Fitting a nanobody to a winged helix-turn-helix domain

A protein surface that mixes greasy side chains with charges and exposed backbone poses a chemical problem. A binder has to cover the nonpolar parts while finding a partner for each polar group that it takes away from water. Our target, an ArnR1-like winged helix-turn-helix domain-containing protein from Nitrososphaerota, presents such a surface, built mostly from helices and loops.

Target sequence: MRNRQKDEIMRDILYSAQGGAGITKIMFHAYLTHGQAKEYTQLLIKSGLLEQDLETGSLRQFRTTPKGIEYLGAVERMSDMLAIETRRAAKPDDASPLSLL

Starting nanobody: EVQLVESGGGLVQPGGSLRLSCAASGFTFDADIMSWVRQAPGKGLEWIGEINKYGFKDYNPSLKSLVTISRDNSKNTLYLQMNSLRAEDTATYYCTAERFDKTGDYHGRLYWGQGTTVTVSS

Folding the sequences together gives this model.
Amino acid sequence: MRNRQKDEIMRDILYSAQGGAGITKIMFHAYLTHGQAKEYTQLLIKSGLLEQDLETGSLRQFRTTPKGIEYLGAVERMSDMLAIETRRAAKPDDASPLSLL
Amino acid sequence: EVQLVESGGGLVQPGGSLRLSCAASGFTFDADIMSWVRQAPGKGLEWIGEINKYGFKDYNPSLKSLVTISRDNSKNTLYLQMNSLRAEDTATYYCTAERFDKTGDYHGRLYWGQGTTVTVSS
């Protein structure tokens, strides 16, 4: 089974958006369809882990908040306690042009 | 109806340069973010980079030294300049465009072109 846990997907999004990211960058770094990327970014914004970037001086895009960085640290600490490699999601096989439509 | 049409692909020798264009029609050229993506034969998609409507750019770190993205809003056109091309740069190149909802929620659509093919071969 290739299923990723939601926590792994959210971690990958937050990691990729620490310097700011558009939806396309998020899709490719977290191996998501456009619809999945919209759904996850909305969830992360509602939870306070991600925000839309300011227009001036940066991309009008998504950026990981200080709370989001704290979330990443918490996930890493839990992973270390279990001695498991859970910092990044596995690559899905369906990263093709058709999967992005 | 929004359309994105890539052009400028073709056969180029190793070490050569090529500029791809993506012409947008069917809306005011005010897309918040436009991107270039490529797919080599038999491979997955690879994000090249993106540019917002204010000119801020971000690139795939592995390609940053080889490519330059620009946009000309007066011509409704996105560009990809590629230099020092190698055989592994052979791919179909796609442009994308998206617009953000100004109310703070992301409800935009992602538009794709049909692609233009670049072949790097002696």

All structures and outcomes here are computed, and none has been checked by experiment. Numbering runs sequentially along each chain and follows no antibody scheme. Each round edits the current lead, the best nanobody so far, and is judged against it.

Round 1 makes N52Y and D58L in the binder's CDR2 loop, and the pair is predicted to weaken binding. Asn52 hydrogen-bonds to the backbone of target Ser58 and rests against target Leu59, while Asp58 forms a salt bridge with target Lys25. Tyrosine needs more room than asparagine, and leucine cannot pair with a charge. Either could matter, but the variant cannot be placed reliably. The starting design stays.

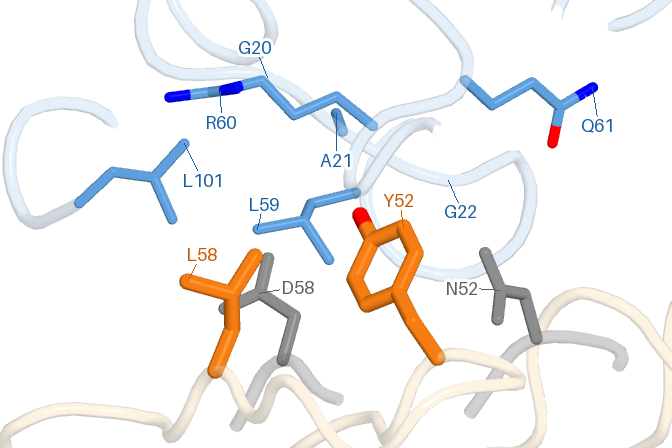
N52Y and D58L near target Gly22, Leu59 and Gln61, with old side chains gray, new ones orange and target residues blue. The close-ups each come from a single predicted structure, whose polar contacts are dashed; the text goes by what most predictions agree on, which may be fewer bonds.

Round 2, F56H with L110D, is predicted to be very harmful. Phe56 in CDR2 lies against target Gly57, and Leu110 in CDR3 against target Met27 and His34. The new contacts are uncertain. Burying a carboxylate beside methionine is a plausible cost, although the histidine may contribute too. Neither edit is kept.

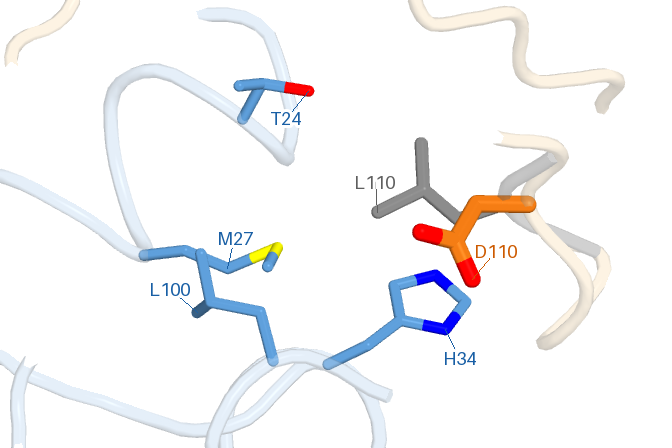
L110D laid onto the earlier pose, beside target Thr24, Met27 and His34.

In round 3, the CDR1 edits D32T and S35L are predicted to weaken binding greatly. Asp32 only grazes target Arg60, whereas Ser35 sits against target Thr24. Leucine may be too large for the space that serine fills, but there is no dependable model of the variant to confirm this. The lead is unchanged.

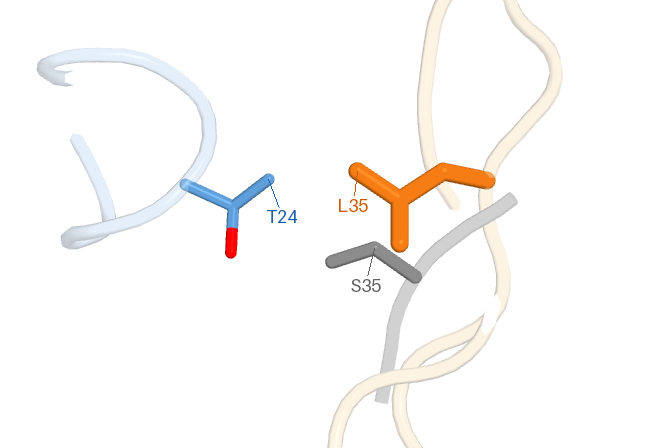
S35L beside target Thr24.

Round 4 combines I33L, E98I and G104H, which are predicted to be harmful and are dropped. Ile33 in CDR1 contacts target Gln61. In CDR3, Glu98 contacts target Ile23, and Gly104 has no regular partner. Branching, charge and loop flexibility all change at once, and with the variant's placement unresolved we cannot separate them.

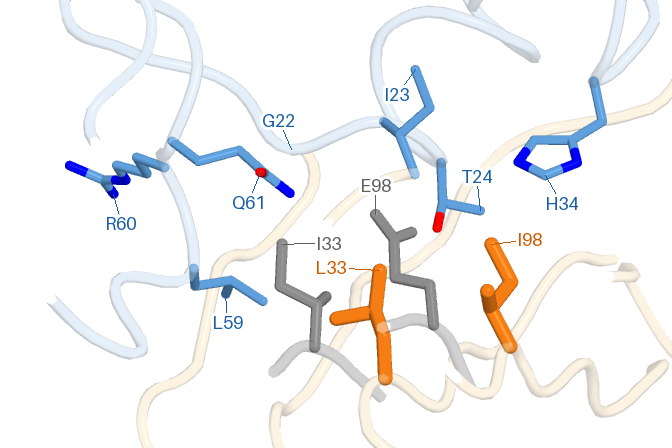
I33L and E98I near target Ile23, His34 and Gln61.

Round 5 brings A31R, Y54K and Y106F, and is predicted to strengthen binding. Positions 31 and 54 have no lasting contact before or after. Tyr106 in CDR3 lies against target Ile23, Lys38 and Phe62, with a backbone hydrogen bond to target Gln42. Phe106 instead meets target Gln42, Ile45 and Gln52, and its backbone bonds to that Gln52. Losing the hydroxyl may let the ring settle differently, though no edit is tested alone.

Elsewhere, binder Trp47 gains a hydrogen bond to target Thr24, and binder Asp58 and His107 close up against target Lys25 and Lys38, respectively. This variant becomes the current lead.

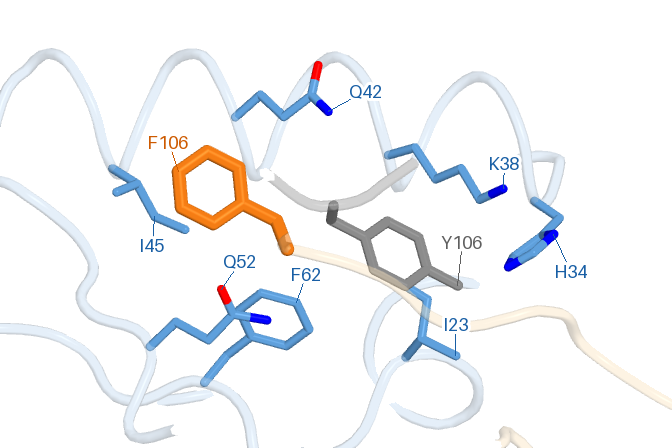
Y106F among target Ile23, Lys38, Gln42, Ile45, Gln52 and Phe62.

For round 6, S35K, H107R and G108N are predicted to be very harmful. Ser35 brushes target Thr24. His107 contacts target Lys38 and Phe62 and hydrogen-bonds to target Thr41, while Gly108 skims target His34 and Lys38. No reliable arrangement emerges for the variant. All three residues grow, so crowding is plausible, as is repulsion between the new arginine and target Lys38. The edits are discarded.

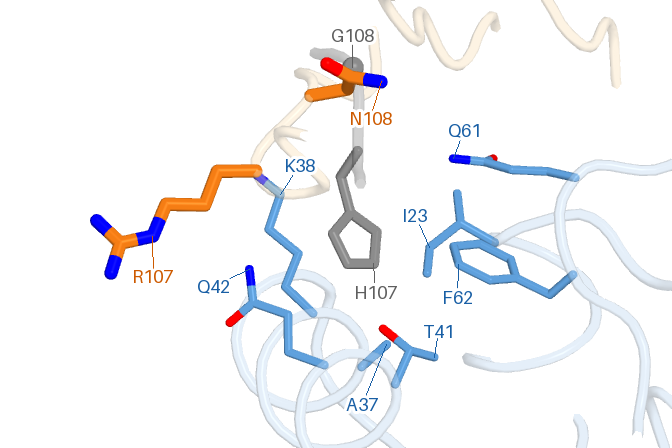
H107R and G108N laid onto the earlier pose, near target Lys38, Thr41 and Phe62.

Round 7 makes F100M, F106W and L110A in CDR3, and predicted binding falls sharply. Phe100 has no stable partner in this lead, Phe106 holds its new site, and Leu110 covers target Thr24, Met27 and His34. The variant's contacts are unclear, but alanine would cover less, and tryptophan may not fit. Both replacements of Leu110 accompany large losses, which suggests, without isolating it, that its nonpolar bulk matters. The lead stands.

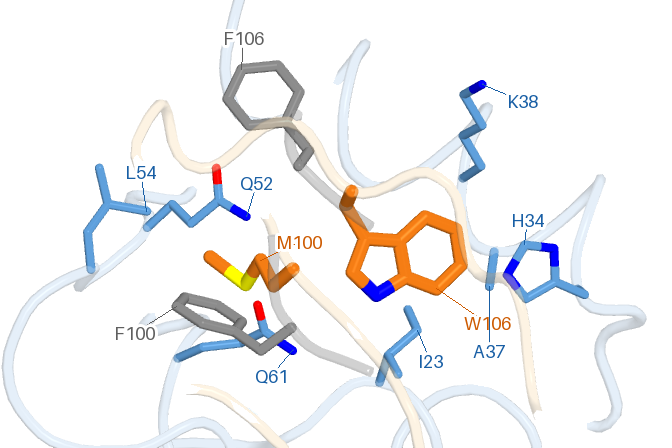
F106W and F100M near target Ile23, His34, Lys38 and Gln52.

Round 8 reverses two CDR2 charges with K57D and D58R, and is predicted to weaken binding. Lys57 has no consistent contact, but Asp58 pairs with target Lys25. Arginine would put like charges together, and an aspartate one position along may not reach the lysine. This is inference, since the variant finds no convincing placement. Both edits are dropped.

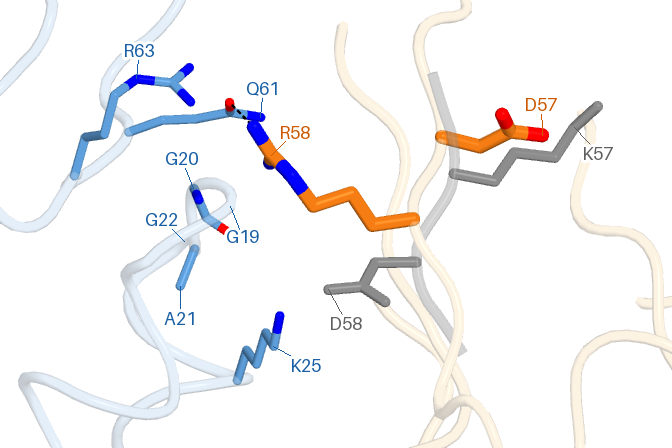
D58R and K57D near target Gly20, Ala21, Gly22 and Lys25.

In round 9, I33T, E50Q and K102V are predicted to be harmful. Ile33 rests against target Gly22 and Gln61, Glu50 in CDR2 hydrogen-bonds to that glycine's backbone, and Lys102 in CDR3 has no steady partner. The new geometry is uncertain. Threonine offers less nonpolar surface, and neutral glutamine generally accepts hydrogen bonds less strongly than glutamate, so either may contribute. The current lead remains.

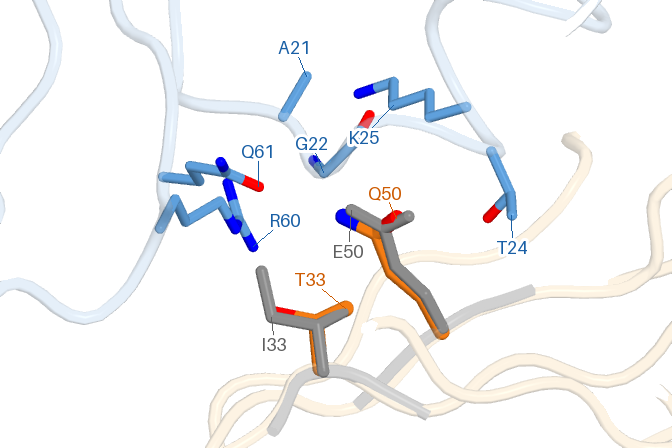
E50Q and I33T laid onto the earlier pose, near target Gly22, Thr24, Lys25 and Gln61.

Round 10, K53V with D105I, is predicted to be helpful. Lys53 in CDR2 grazes target Gly57 and Ser58, while Val53 makes no lasting contact. In CDR3, Asp105 brushes target Gln52, and Ile105 lightly reaches target Leu54 as well. Binder Trp112, in the framework, gains contact with target Phe28. Removing charges from the rim may lower the cost of shedding water, but such faint contacts explain little. Both edits are carried forward.

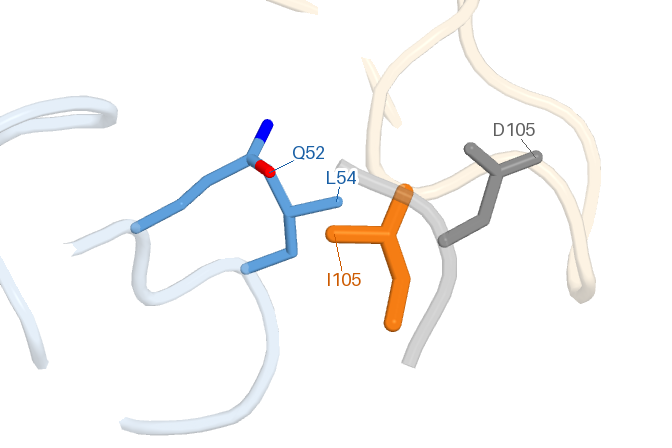
D105I beside target Gln52 and Leu54.

Round 11 pairs D32T with R99T and is predicted to strengthen binding. Neither position steadily touches the target, before or after, yet the nanobody shifts. Its Glu98 now lies against and hydrogen-bonds to target His34, and forms a salt bridge with target Arg60. Binder Leu110 leaves target Thr24, and binder Trp112 leaves target Phe28.

Removing the neighbouring arginine may free Glu98 to engage the target. Both edits join the lead. Because D32T is tolerated here, S35L looks the likelier cause of the loss in round 3, although the backgrounds differ.

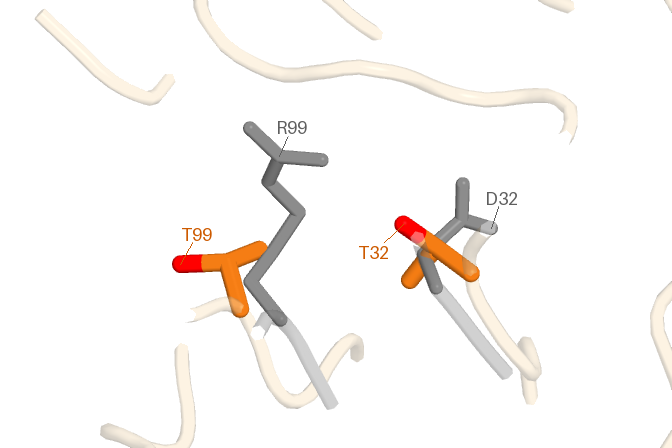
D32T and R99T, with no target residue close enough to be drawn.

Round 12 changes CDR3 with K102E and H107G, which are predicted to be helpful and are kept. Position 102 has no regular contact as either residue. His107 has by now lost its earlier partners, and Gly107 only skims target Lys38 and Arg60. The contacts do not account for the gain. A more negative, more flexible loop may simply suit this basic stretch of the target.

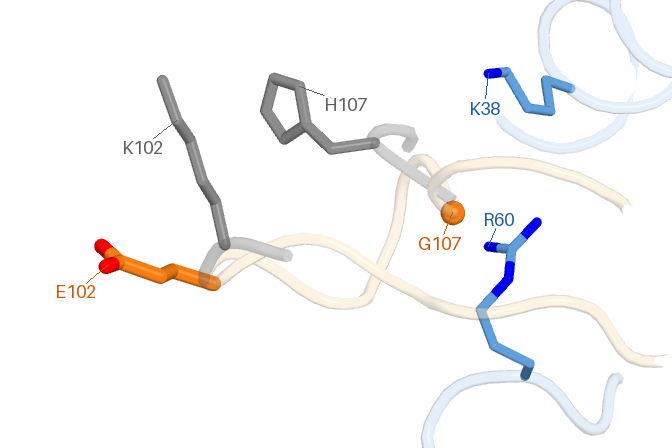
H107G and K102E, with target Lys38 and Arg60.

In round 13, E98P and G104I are predicted to weaken binding greatly. Pro98 keeps the contact with target Ile23 but gives up target His34 and the salt bridge to target Arg60. Gly104 grazes target Gln52, Leu59 and Arg60, whereas Ile104 has no settled contact. Binder Ile105 also loses its backbone hydrogen bond to target Arg60, and a new contact between binder Trp47 and target His29 does not compensate. Lost polar pairing and a stiffer loop are both plausible causes. The lead is retained.

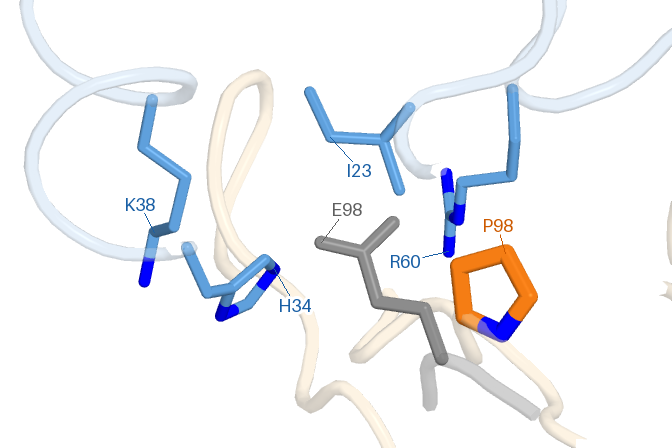
E98P among target Ile23, His34, Lys38 and Arg60.

Round 14 makes E50Y and N52S, a pair predicted to be very harmful. In the current lead, Glu50 sits against target Gly22 and hydrogen-bonds to target Thr24 and to the backbone of target Gly22 and Lys25. Tyr50 trades this network for a bond to target Gln61. Asn52 touches and bonds to that glutamine, but the shorter Ser52 has no steady partner. A bulky phenol probably cannot imitate a carboxylate held among several donors. Neither edit survives.

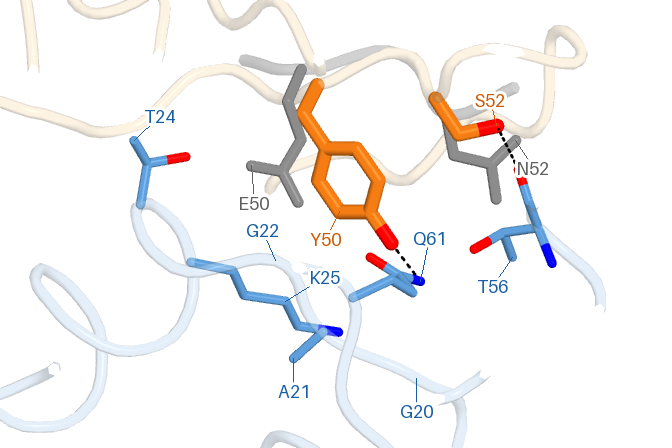
E50Y and N52S near target Gly22, Thr24, Lys25 and Gln61.

With E50S and V53E, round 15 is predicted to weaken binding severely. Ser50 loses the glutamate's network and merely brushes target Leu59. Val53 by now rests against target Ser58, whereas Glu53 only grazes target Thr56 and Gly57. The nanobody shifts: its Ile33 moves from target Gln61 to Gly57 and Leu59, its Asn52 bonds to the backbone of target Gly57, and its Ser35 and Trp47 lose interactions with target Thr24. The variant is set aside. Glutamine, tyrosine and serine at position 50 all accompany losses, pointing to the carboxylate, though each comes with other edits.

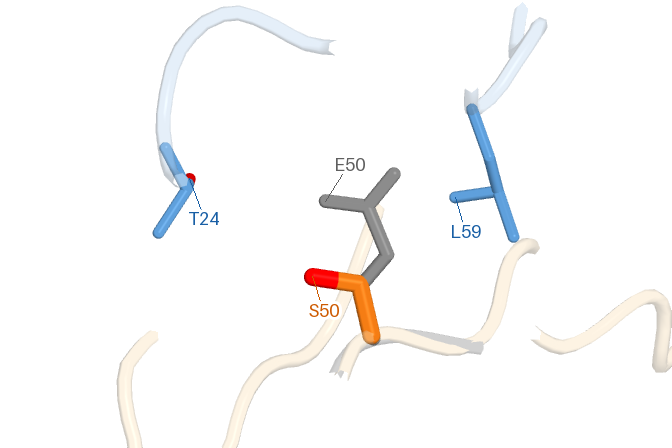
E50S near target Thr24 and Leu59, with the old binder laid onto the new pose.

Round 16, V53A with G108I, is predicted to be very harmful. Ala53 only skims target Gly57 and Ser58. Ile108 keeps glycine's backbone hydrogen bond to target Lys38 and adds contact with target Phe62. However, the binder moves, and its Glu98 exchanges target His34 and Arg60 for target Gly22 and the backbone of Ile23. The added nonpolar contact may come at the price of better polar ones. The lead holds.

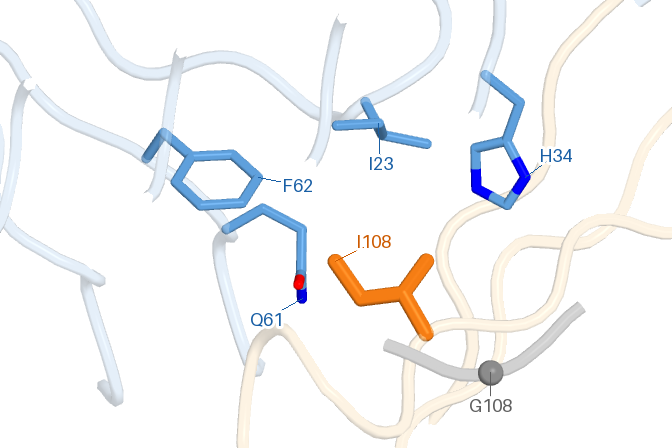
G108I near target Ile23, His34 and Phe62, with the old binder laid onto the new pose.

Round 17 introduces I33T and G104N, and is predicted to weaken binding. Thr33 replaces isoleucine's snug contact with target Gln61 by a hydrogen bond, while binder Asn52 loses its own bond to that residue. Asn104 loses glycine's faint contacts, and binder Ser35 gains a bond to target Thr24. Threonine may just displace an existing partner, or the loop may prefer glycine. Neither edit is kept.

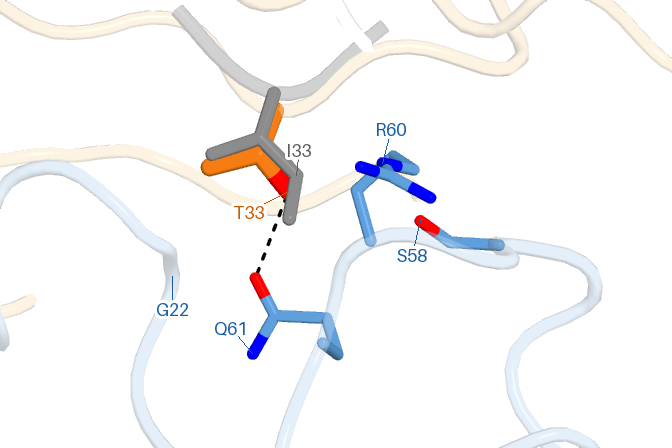
I33T near target Gly22, Ser58, Arg60 and Gln61.

The best design overall is the lead from round 12, carrying A31R, D32T, K53V, Y54K, R99T, K102E, D105I, Y106F and H107G. Its interface is modelled with confidence and is predicted to be far better than that of the start.

Final sequence: EVQLVESGGGLVQPGGSLRLSCAASGFTFDRTIMSWVRQAPGKGLEWIGEINVKGFKDYNPSLKSLVTISRDNSKNTLYLQMNSLRAEDTATYYCTAETFDETGIFGGRLYWGQGTTVTVSS

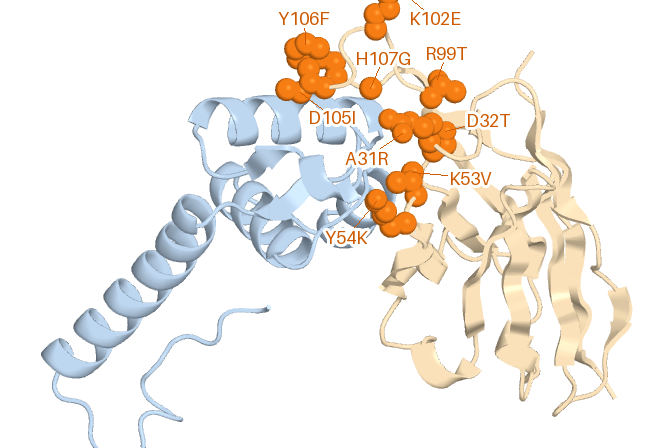
The final complex, with the target pale blue, the binder pale orange and side chains that differ from the start as orange spheres.

For this target, the predictions favor well-placed acidic side chains. Binder Glu50 engages the target's Gly22, Thr24 and Lys25, binder Asp58 pairs with target Lys25, and binder Glu98 links target His34 and Arg60. Nearby, the amide of binder Asn52 and the nonpolar branch of binder Ile33 share target Gln61.

Around these, the predictions favor hydrophobic cover: binder Leu110 on target Met27 and His34, binder Val53 on target Ser58, and the rings of binder Phe100 and Phe106 on target Arg60 and Gln42, respectively. The framework's Val37, Leu45 and Trp47 surround target Phe28, though no round tests them. The binder's backbone at 105 and 108 bonds to target Arg60 and Lys38, and small residues appear preferable at binder positions 35, 104, 107 and 108.

The predictions argue against removing those carboxylates, shrinking or charging Leu110, and enlarging the small positions, with the caution that every edit is tested in company. They favor keeping the central contacts and adjusting the loop residues around them, including some that do not touch the target.